Student: The target is a VOC domain-containing protein.

Target sequence: MTSRFTELTIDCHDPERLAAFWCQVLDFKVIDRSEGKVEIGSWVPTVEDVRARQMPPTLLFVQVPEGKTVKNRLHLDVSPIDGSTEDEVTRLLGLGATKTDVGQGSDRNWVVMADPEGNEFDVLRTLAPQT

Starting nanobody: EVQLVESGGGLVQPGGSLRLSCAASGGTIEIRIMGWFRQAPGKEREFVAAIDLKDGSTAYADSVKGRFTISADNSKNTAYLQMNSLKPEDTAVYYCAKISGSHASDWGQGTLVTVSS

Co-folded model of the target and the binder:
């Protein structure tokens, strides 16, 4: 027996704002809305996806009253598709992300950032050579 | 919040037919996929059928293919399950669900279908 990784839930103050940011980061689309919740994914699920054993997970942004006070213990790692890490960092700063230091040290090959609500995430180096 | 209300359950003889309805209402409703699930006494809830309300595509559990047909009326936010050639093993509480992206996000209270002589 096994489980499917169905979705990652992200508690936040403003699901619409955070979902819009992450749609621009990931080229995802909003696939569902309900009271206090916005779900985004890389595709609109089909009827066959309801029964799939594995599929790309979605992100679900859920409104909560609590604020963030300490570093998150889970964070997303993203990889540039179309450019360098520095190009992606520049793009993400323009979308409302910030650079942050959460004790990761120096001399790393990735950049730690925070989304508009302060959730930490990494921008990795691509593993494939660019042309 | 979305509310789902099932109807159409009842007692029927083997070989008979029933048509279940699931009406969605409440709040701001964005429903793309609706599904039917069922739970027999002492068993786990299992998938029966799903329909995409925008393009009409469907999927069925192997156990009901050829006997059950899911359909929808988009103007009423309603899904239907036509159940033909019913068997005693189809006896269960049938639940309607809204499929939100990758999971069932909202469930109805269920409607009982009993197939017995």

All structures and binding outcomes here are computational predictions, and none has been measured.

Numbering sequentially along each chain, what does p.Ser102Gly in the binder's CDR3 do?

Tutor: It ranks about level with the start, which remains the current lead. Glycine keeps the backbone hydrogen bond to target Arg4 but gives up serine's bonds to target Thr6 and Thr58 and its packing against Met55. The contacts don't explain why that costs so little.

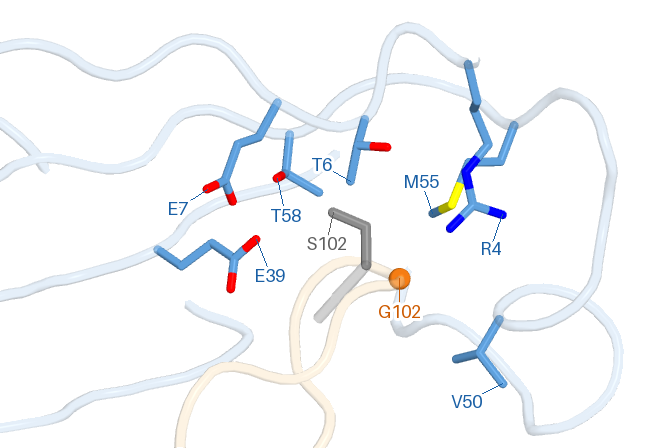
Close-up of p.Ser102Gly (old side chain gray, new orange), with target residues including Arg4, Thr6 and Thr58 in blue. Dashes in these pictures mark polar contacts in a single prediction; the text counts only contacts that most of the models share.

Student: What about p.Ser100Tyr in the same loop?

Tutor: That is computed to be strongly unfavorable. Binder Ser100 hydrogen-bonds to target Asp32 and Glu39, whereas the tyrosine variant cannot be placed reliably. The ring may be too bulky beside those carboxylates.

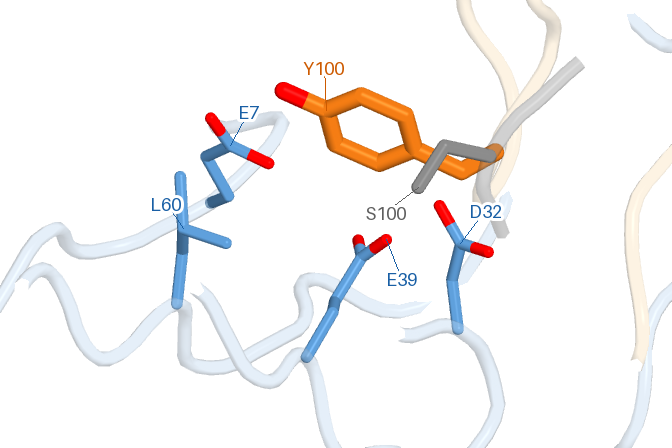
Mutation p.Ser100Tyr with target Glu7, Asp32, Glu39 and Leu60.

Student: And p.Lys98Asn, p.Ile99Leu and p.Gly101Arg together?

Tutor: This variant ranks worse, and its pose is uncertain. In the current lead, binder Lys98 forms a salt bridge with target Asp32, and binder Ile99 rests against target Val50. Removing that lysine's charge could hurt, but the three effects cannot be separated.

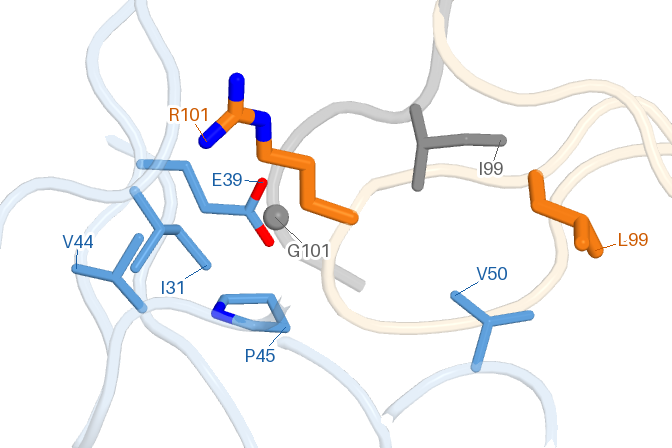
Mutations p.Gly101Arg and p.Ile99Leu with target Ile31, Glu39 and Val50.

Student: How does p.Ala59Tyr in CDR2 fare?

Tutor: It ranks far worse. The alanine's methyl group sits against Val47 on a target helix. No dependable pose emerges with tyrosine, so crowding there is only an inference.

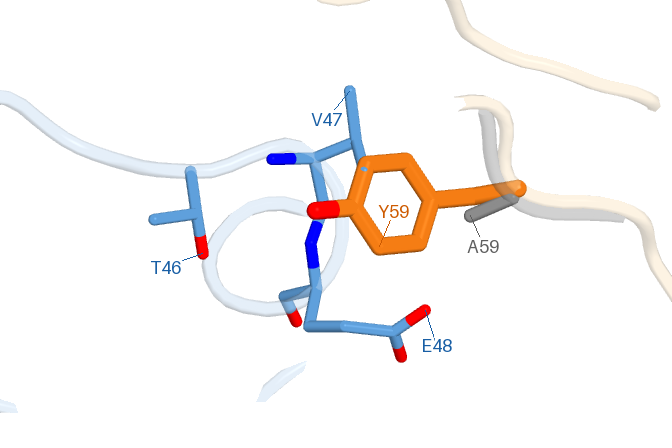
The p.Ala59Tyr variant laid onto the earlier pose, with target Thr46, Val47 and Glu48.

Student: What happens with p.Asp52Thr, p.Ser57Gly and p.Gly101Gln?

Tutor: The combination is computed to be very unfavorable. Binder Asp52 and Ser57 only graze target Val47, while binder Gly101 lies lightly against target Ile31, Glu39 and Pro45. Without a trustworthy model of the variant, the cause stays open.

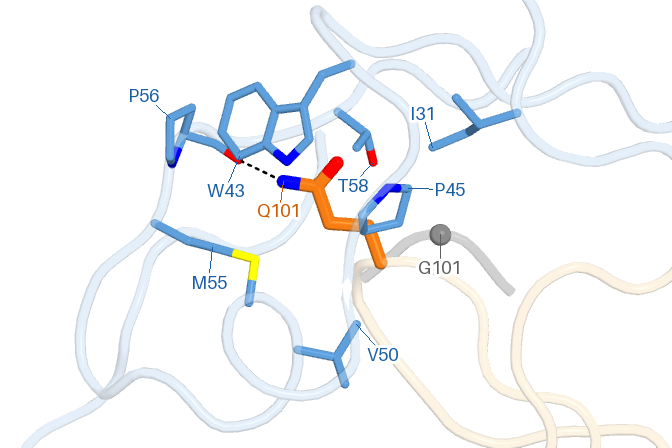
Mutation p.Gly101Gln with target Ile31, Trp43, Pro45 and Met55.

Student: And p.Gly101Tyr alone?

Tutor: It ranks far worse, with no convincing placement on the target. Glycine's sparse contacts need not mean spare room: the loop may pass too close for a side chain, or need backbone angles that glycine adopts most easily.

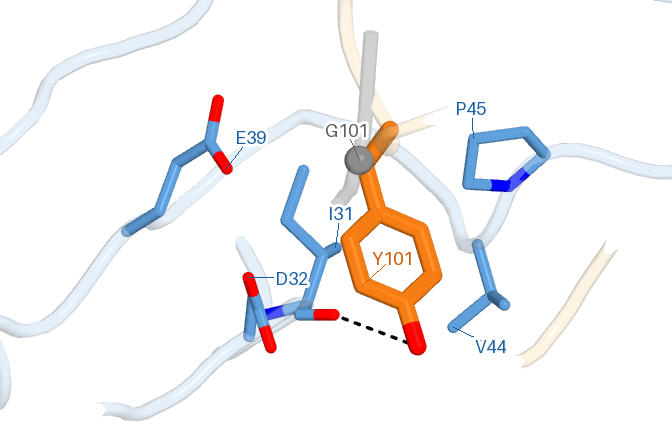
Mutation p.Gly101Tyr with target Ile31, Glu39 and Pro45.

Student: What do p.Glu30Phe, p.Ile51Arg and p.Ala59Asn do?

Tutor: The ranking is essentially unchanged, so they are not kept. Binder Phe30 leans on target Asp32, which the glutamate only brushed, and binder position 51 stays marginal. Binder Asn59 preserves the packing against target Val47 and adds a hydrogen bond to its backbone. Extra contacts do not guarantee a better prediction.

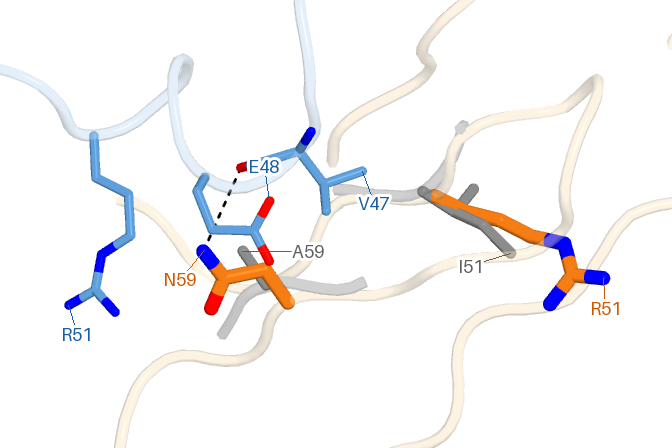
Mutations p.Ala59Asn and p.Ile51Arg with target Val47, Glu48 and Arg51.

Student: How about p.Ala59Met, p.Ser100Lys and p.Gly101Val?

Tutor: Together they are computed to be unfavorable. Lysine might seem suited to serine's acidic partners, target Asp32 and Glu39, but no reliable pose supports that pairing. All three mutations add bulk, and any could be responsible.

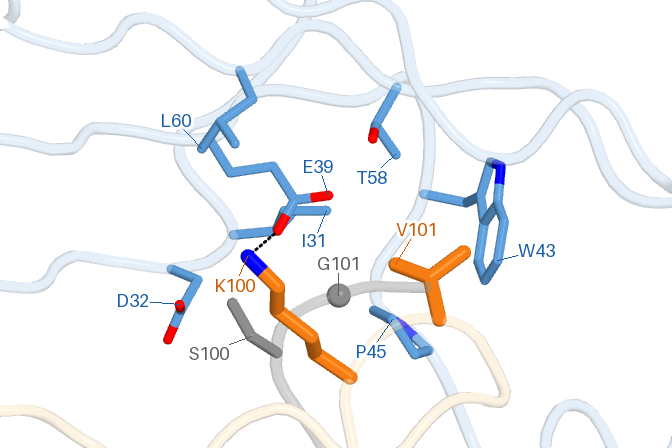
Mutations p.Gly101Val and p.Ser100Lys with target Ile31, Asp32 and Glu39.

Student: And p.Ile33Tyr, p.Ser100Asn and p.His103Asn?

Tutor: That variant ranks far worse. In the current lead, Ile33 of CDR1 nestles against target Thr46 and Val47, while binder His103 hardly engages. Tyrosine might disrupt that packing, but the new pose is unresolved and position 100 changes too.

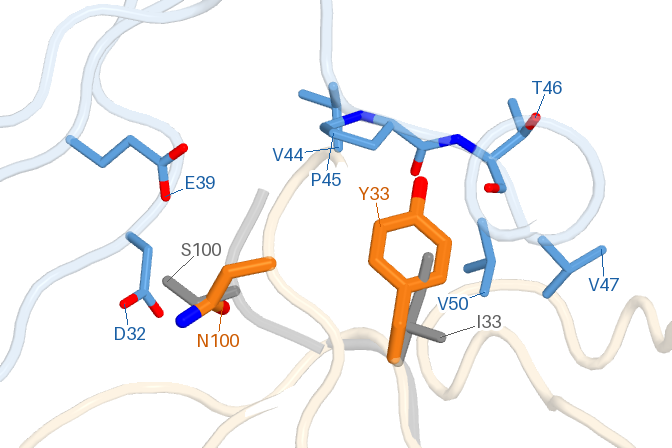
Mutations p.Ile33Tyr and p.Ser100Asn laid onto the earlier pose, with target Asp32, Glu39, Thr46 and Val47.

Student: What comes of p.Thr58Leu, p.Gly101Ile and p.His103Lys?

Tutor: They are computed to be strongly unfavorable. All three original residues make only glancing contact, and the variant has no clear binding mode. Losing binder Gly101 is a plausible cause, though it is not isolated here.

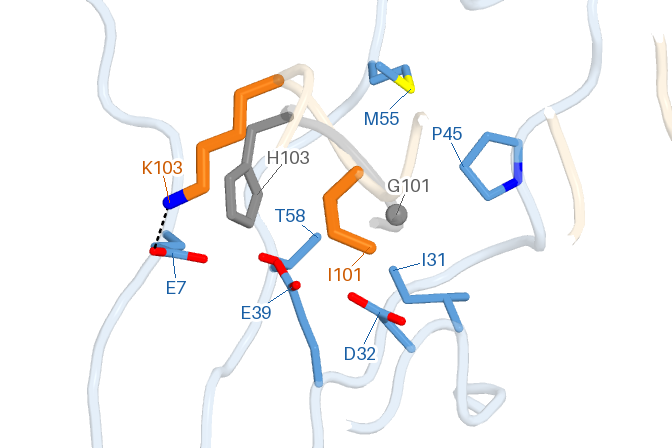
Mutations p.Gly101Ile and p.His103Lys with target Glu7, Ile31 and Glu39.

Student: What about p.Ala50Tyr, p.Ile51Val and p.Gly101His?

Tutor: This set ranks far worse, and its contacts cannot be read with confidence. Binder Ala50 normally touches target Val47, so rings at both 50 and 101 may overfill tight spaces.

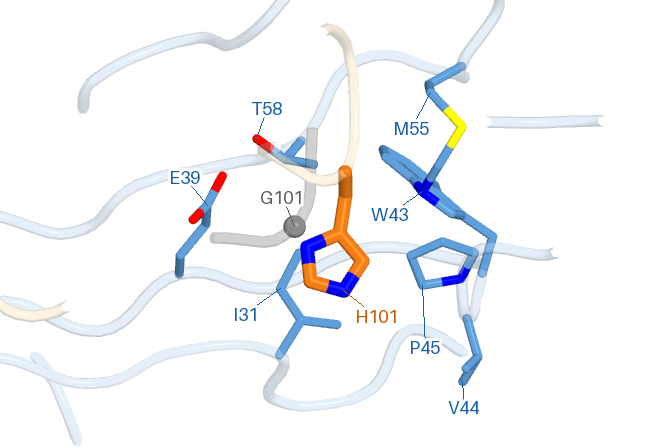
Mutation p.Gly101His with target Ile31, Glu39, Trp43 and Pro45.

Student: How does p.Ser57Phe compare?

Tutor: It ranks far worse than the current lead. Serine only skims target Val47, and the phenylalanine variant lacks a credible pose, so the contacts don't explain a drop this large.

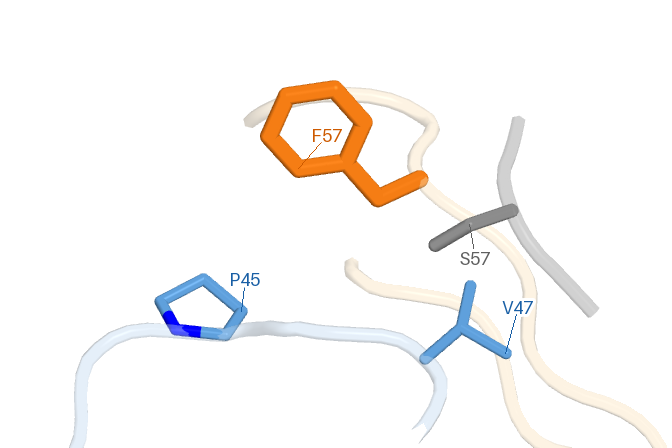
Mutation p.Ser57Phe with target Pro45 and Val47.

Student: And p.Ser100Gly?

Tutor: It is computed to be strongly favorable and becomes the current lead. Glycine surrenders serine's hydrogen bonds to target Asp32 and Glu39, leaving only light contact. Meanwhile, binder Ser102 gains a backbone hydrogen bond to target Glu39 and packing against target Thr58. Removing the side chain may let the loop settle better against these strands.

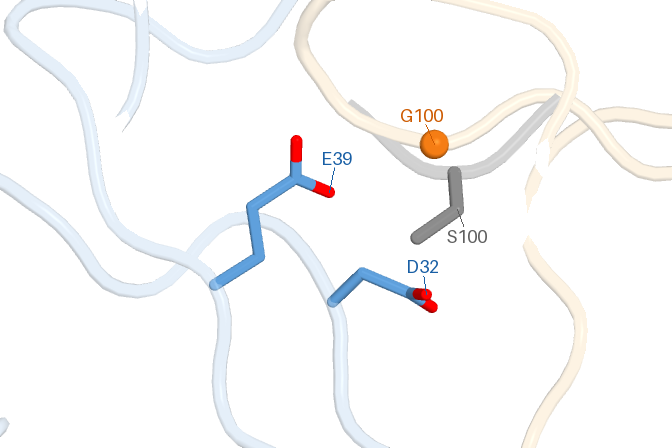
Mutation p.Ser100Gly with target Asp32 and Glu39.

Student: On that background, what do p.Asp52Asn, p.His103Lys and p.Ala104Pro do?

Tutor: The variant ranks better, and all three are carried forward. Where histidine scarcely reached target Glu7, binder Lys103 forms a salt bridge with it and lies against target Thr6. Binder Ser102 also gains a hydrogen bond to that glutamate. Binder Asn52 stays peripheral, and Pro104 makes no lasting contact, though it could stiffen the loop. The charge pair is an appealing explanation, but no mutation can be credited alone.

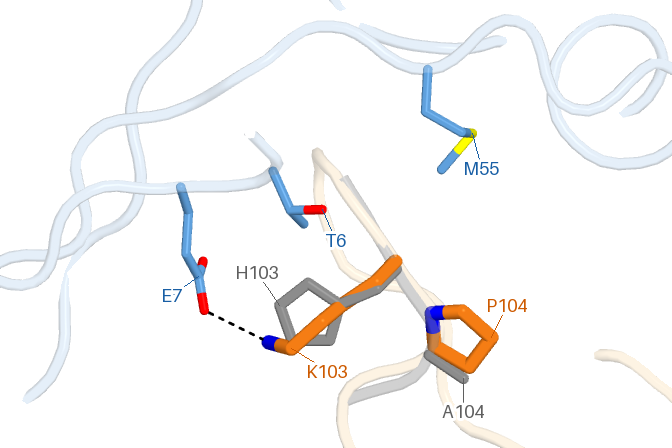
Mutations p.His103Lys and p.Ala104Pro with target Thr6, Glu7 and Met55.

Student: What does p.Gly101Trp do?

Tutor: It is computed to be highly unfavorable. Glycine's backbone hydrogen bond to target Glu39 disappears, and tryptophan merely brushes target Val50. Binder Arg32 loses its bond to the backbone of target Pro45, and binder Ser102 loses its hold on target Thr6 and Glu7, suggesting that the indole displaces the loop.

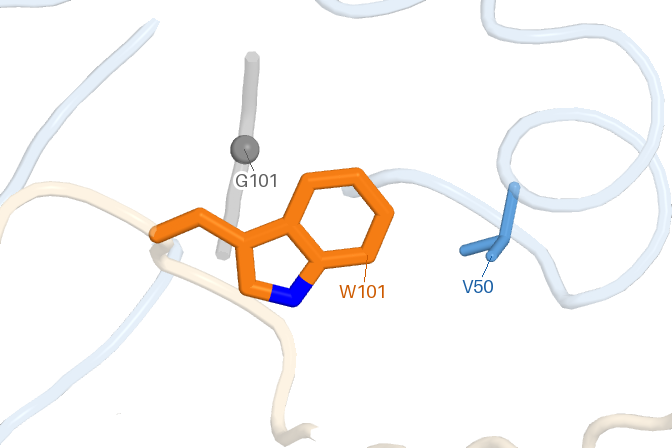
Mutation p.Gly101Trp with target Val50, the old binder laid onto the new pose.

Student: And p.Gly100Tyr, p.Ser102Val and p.Lys103Asn?

Tutor: They rank far worse. Binder Tyr100 finds contacts with target Asp32, Ser34 and Lys37. However, binder Val102, lacking a hydroxyl, trades hydrogen bonds with target Glu7, Glu39 and Thr58 for packing against Pro45, Asp49 and Val50. Binder Asn103 offers target Glu7 a hydrogen bond in place of the salt bridge. The loop appears to shift off its polar site.

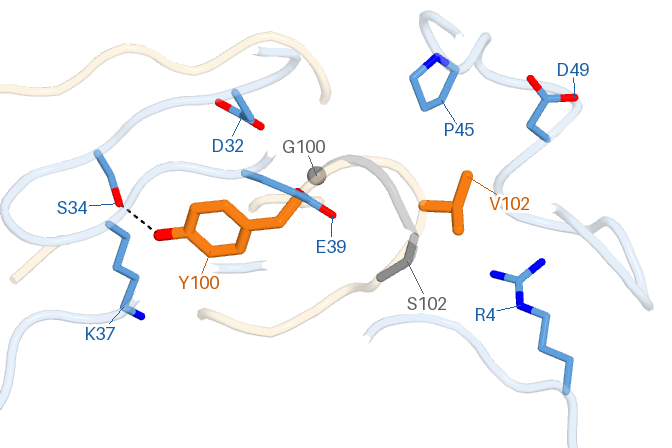
Mutations p.Ser102Val and p.Gly100Tyr with target Asp32, Ser34, Lys37, Pro45 and Asp49.

Student: How do p.Asn52Asp, p.Gly100Ser and p.Ser102Gly fare?

Tutor: This variant ranks far worse. Binder Ser100 regains its bonds to target Asp32 and Glu39, and binder Lys103 adds a salt bridge to that glutamate, but the hydrogen bonds at binder position 102 vanish. Position 52 stays peripheral. Since p.Ser102Gly was neutral earlier, either restoring Ser100 does much of the damage or Ser102 may matter more in this background.

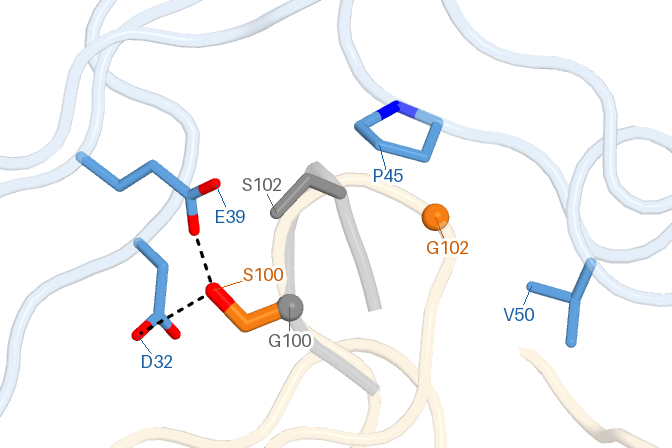
Mutations p.Ser102Gly and p.Gly100Ser with target Asp32, Glu39, Pro45 and Val50, the old binder laid onto the new pose.

Student: What about p.Ile33Ser?

Tutor: It is computed to be unfavorable. Isoleucine fits against target Val47, which the short, polar serine hardly reaches. Binder Arg32 and Gly101 also lose their hydrogen bonds to target Pro45 and Glu39, respectively, so this hydrophobic contact may steady the wider interface.

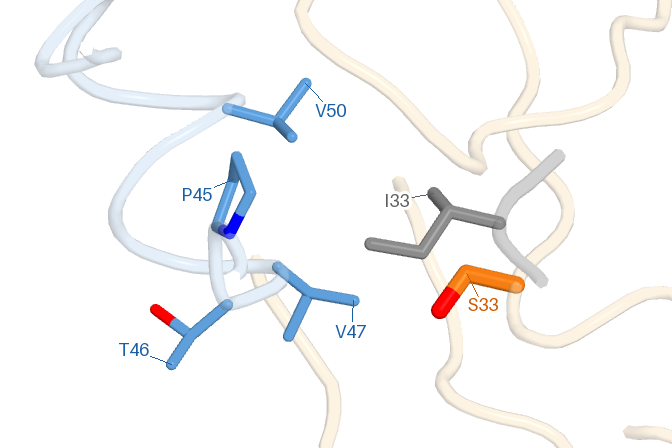
Mutation p.Ile33Ser with target Pro45, Thr46, Val47 and Val50.

Student: Which design ranks best overall?

Tutor: The one carrying p.Asp52Asn, p.Ser100Gly, p.His103Lys and p.Ala104Pro. It ranks far better than the start, and its interface is confidently predicted.

Final nanobody: EVQLVESGGGLVQPGGSLRLSCAASGGTIEIRIMGWFRQAPGKEREFVAAINLKDGSTAYADSVKGRFTISADNSKNTAYLQMNSLKPEDTAVYYCAKIGGSKPSDWGQGTLVTVSS

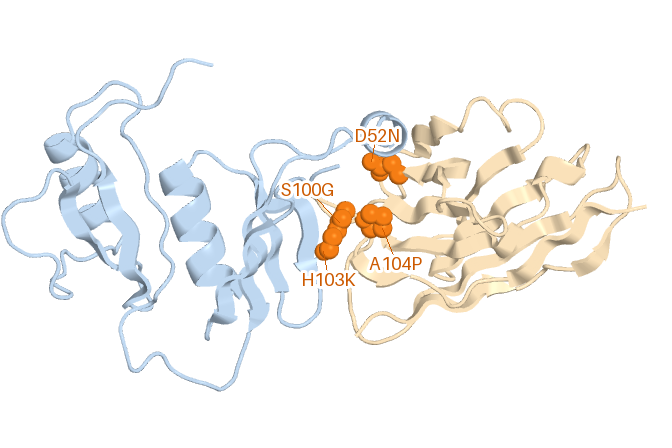
The whole final complex, with the target pale blue, the binder pale orange and the side chains that differ from the start as orange spheres.

Student: So what does this target want from a binder?

Tutor: The predictions favor hydrophobic packing on the target helix bearing Val47, Val50 and Arg51, supplied by binder Ile33, Phe47, Ala50, Ala59 and Ile99. Beside it, binder Arg32 bonds to the backbone of target Pro45.

Against the target's acidic strands, they favor a slim CDR3 flanked by positive charges. Binder Lys98 and Lys103 pair with target Asp32 and Glu7. Between those lysines, glycines at 100 and 101 seem to let Ser102 reach target Glu7, Glu39 and Thr58.

They disfavor the aromatic side chains tried singly at binder positions 57, 59, 100 and 101, as well as shrinking Ile33 to serine. Every variant that replaces binder Gly101 ranks worse, so a residue with few contacts may still be one to keep.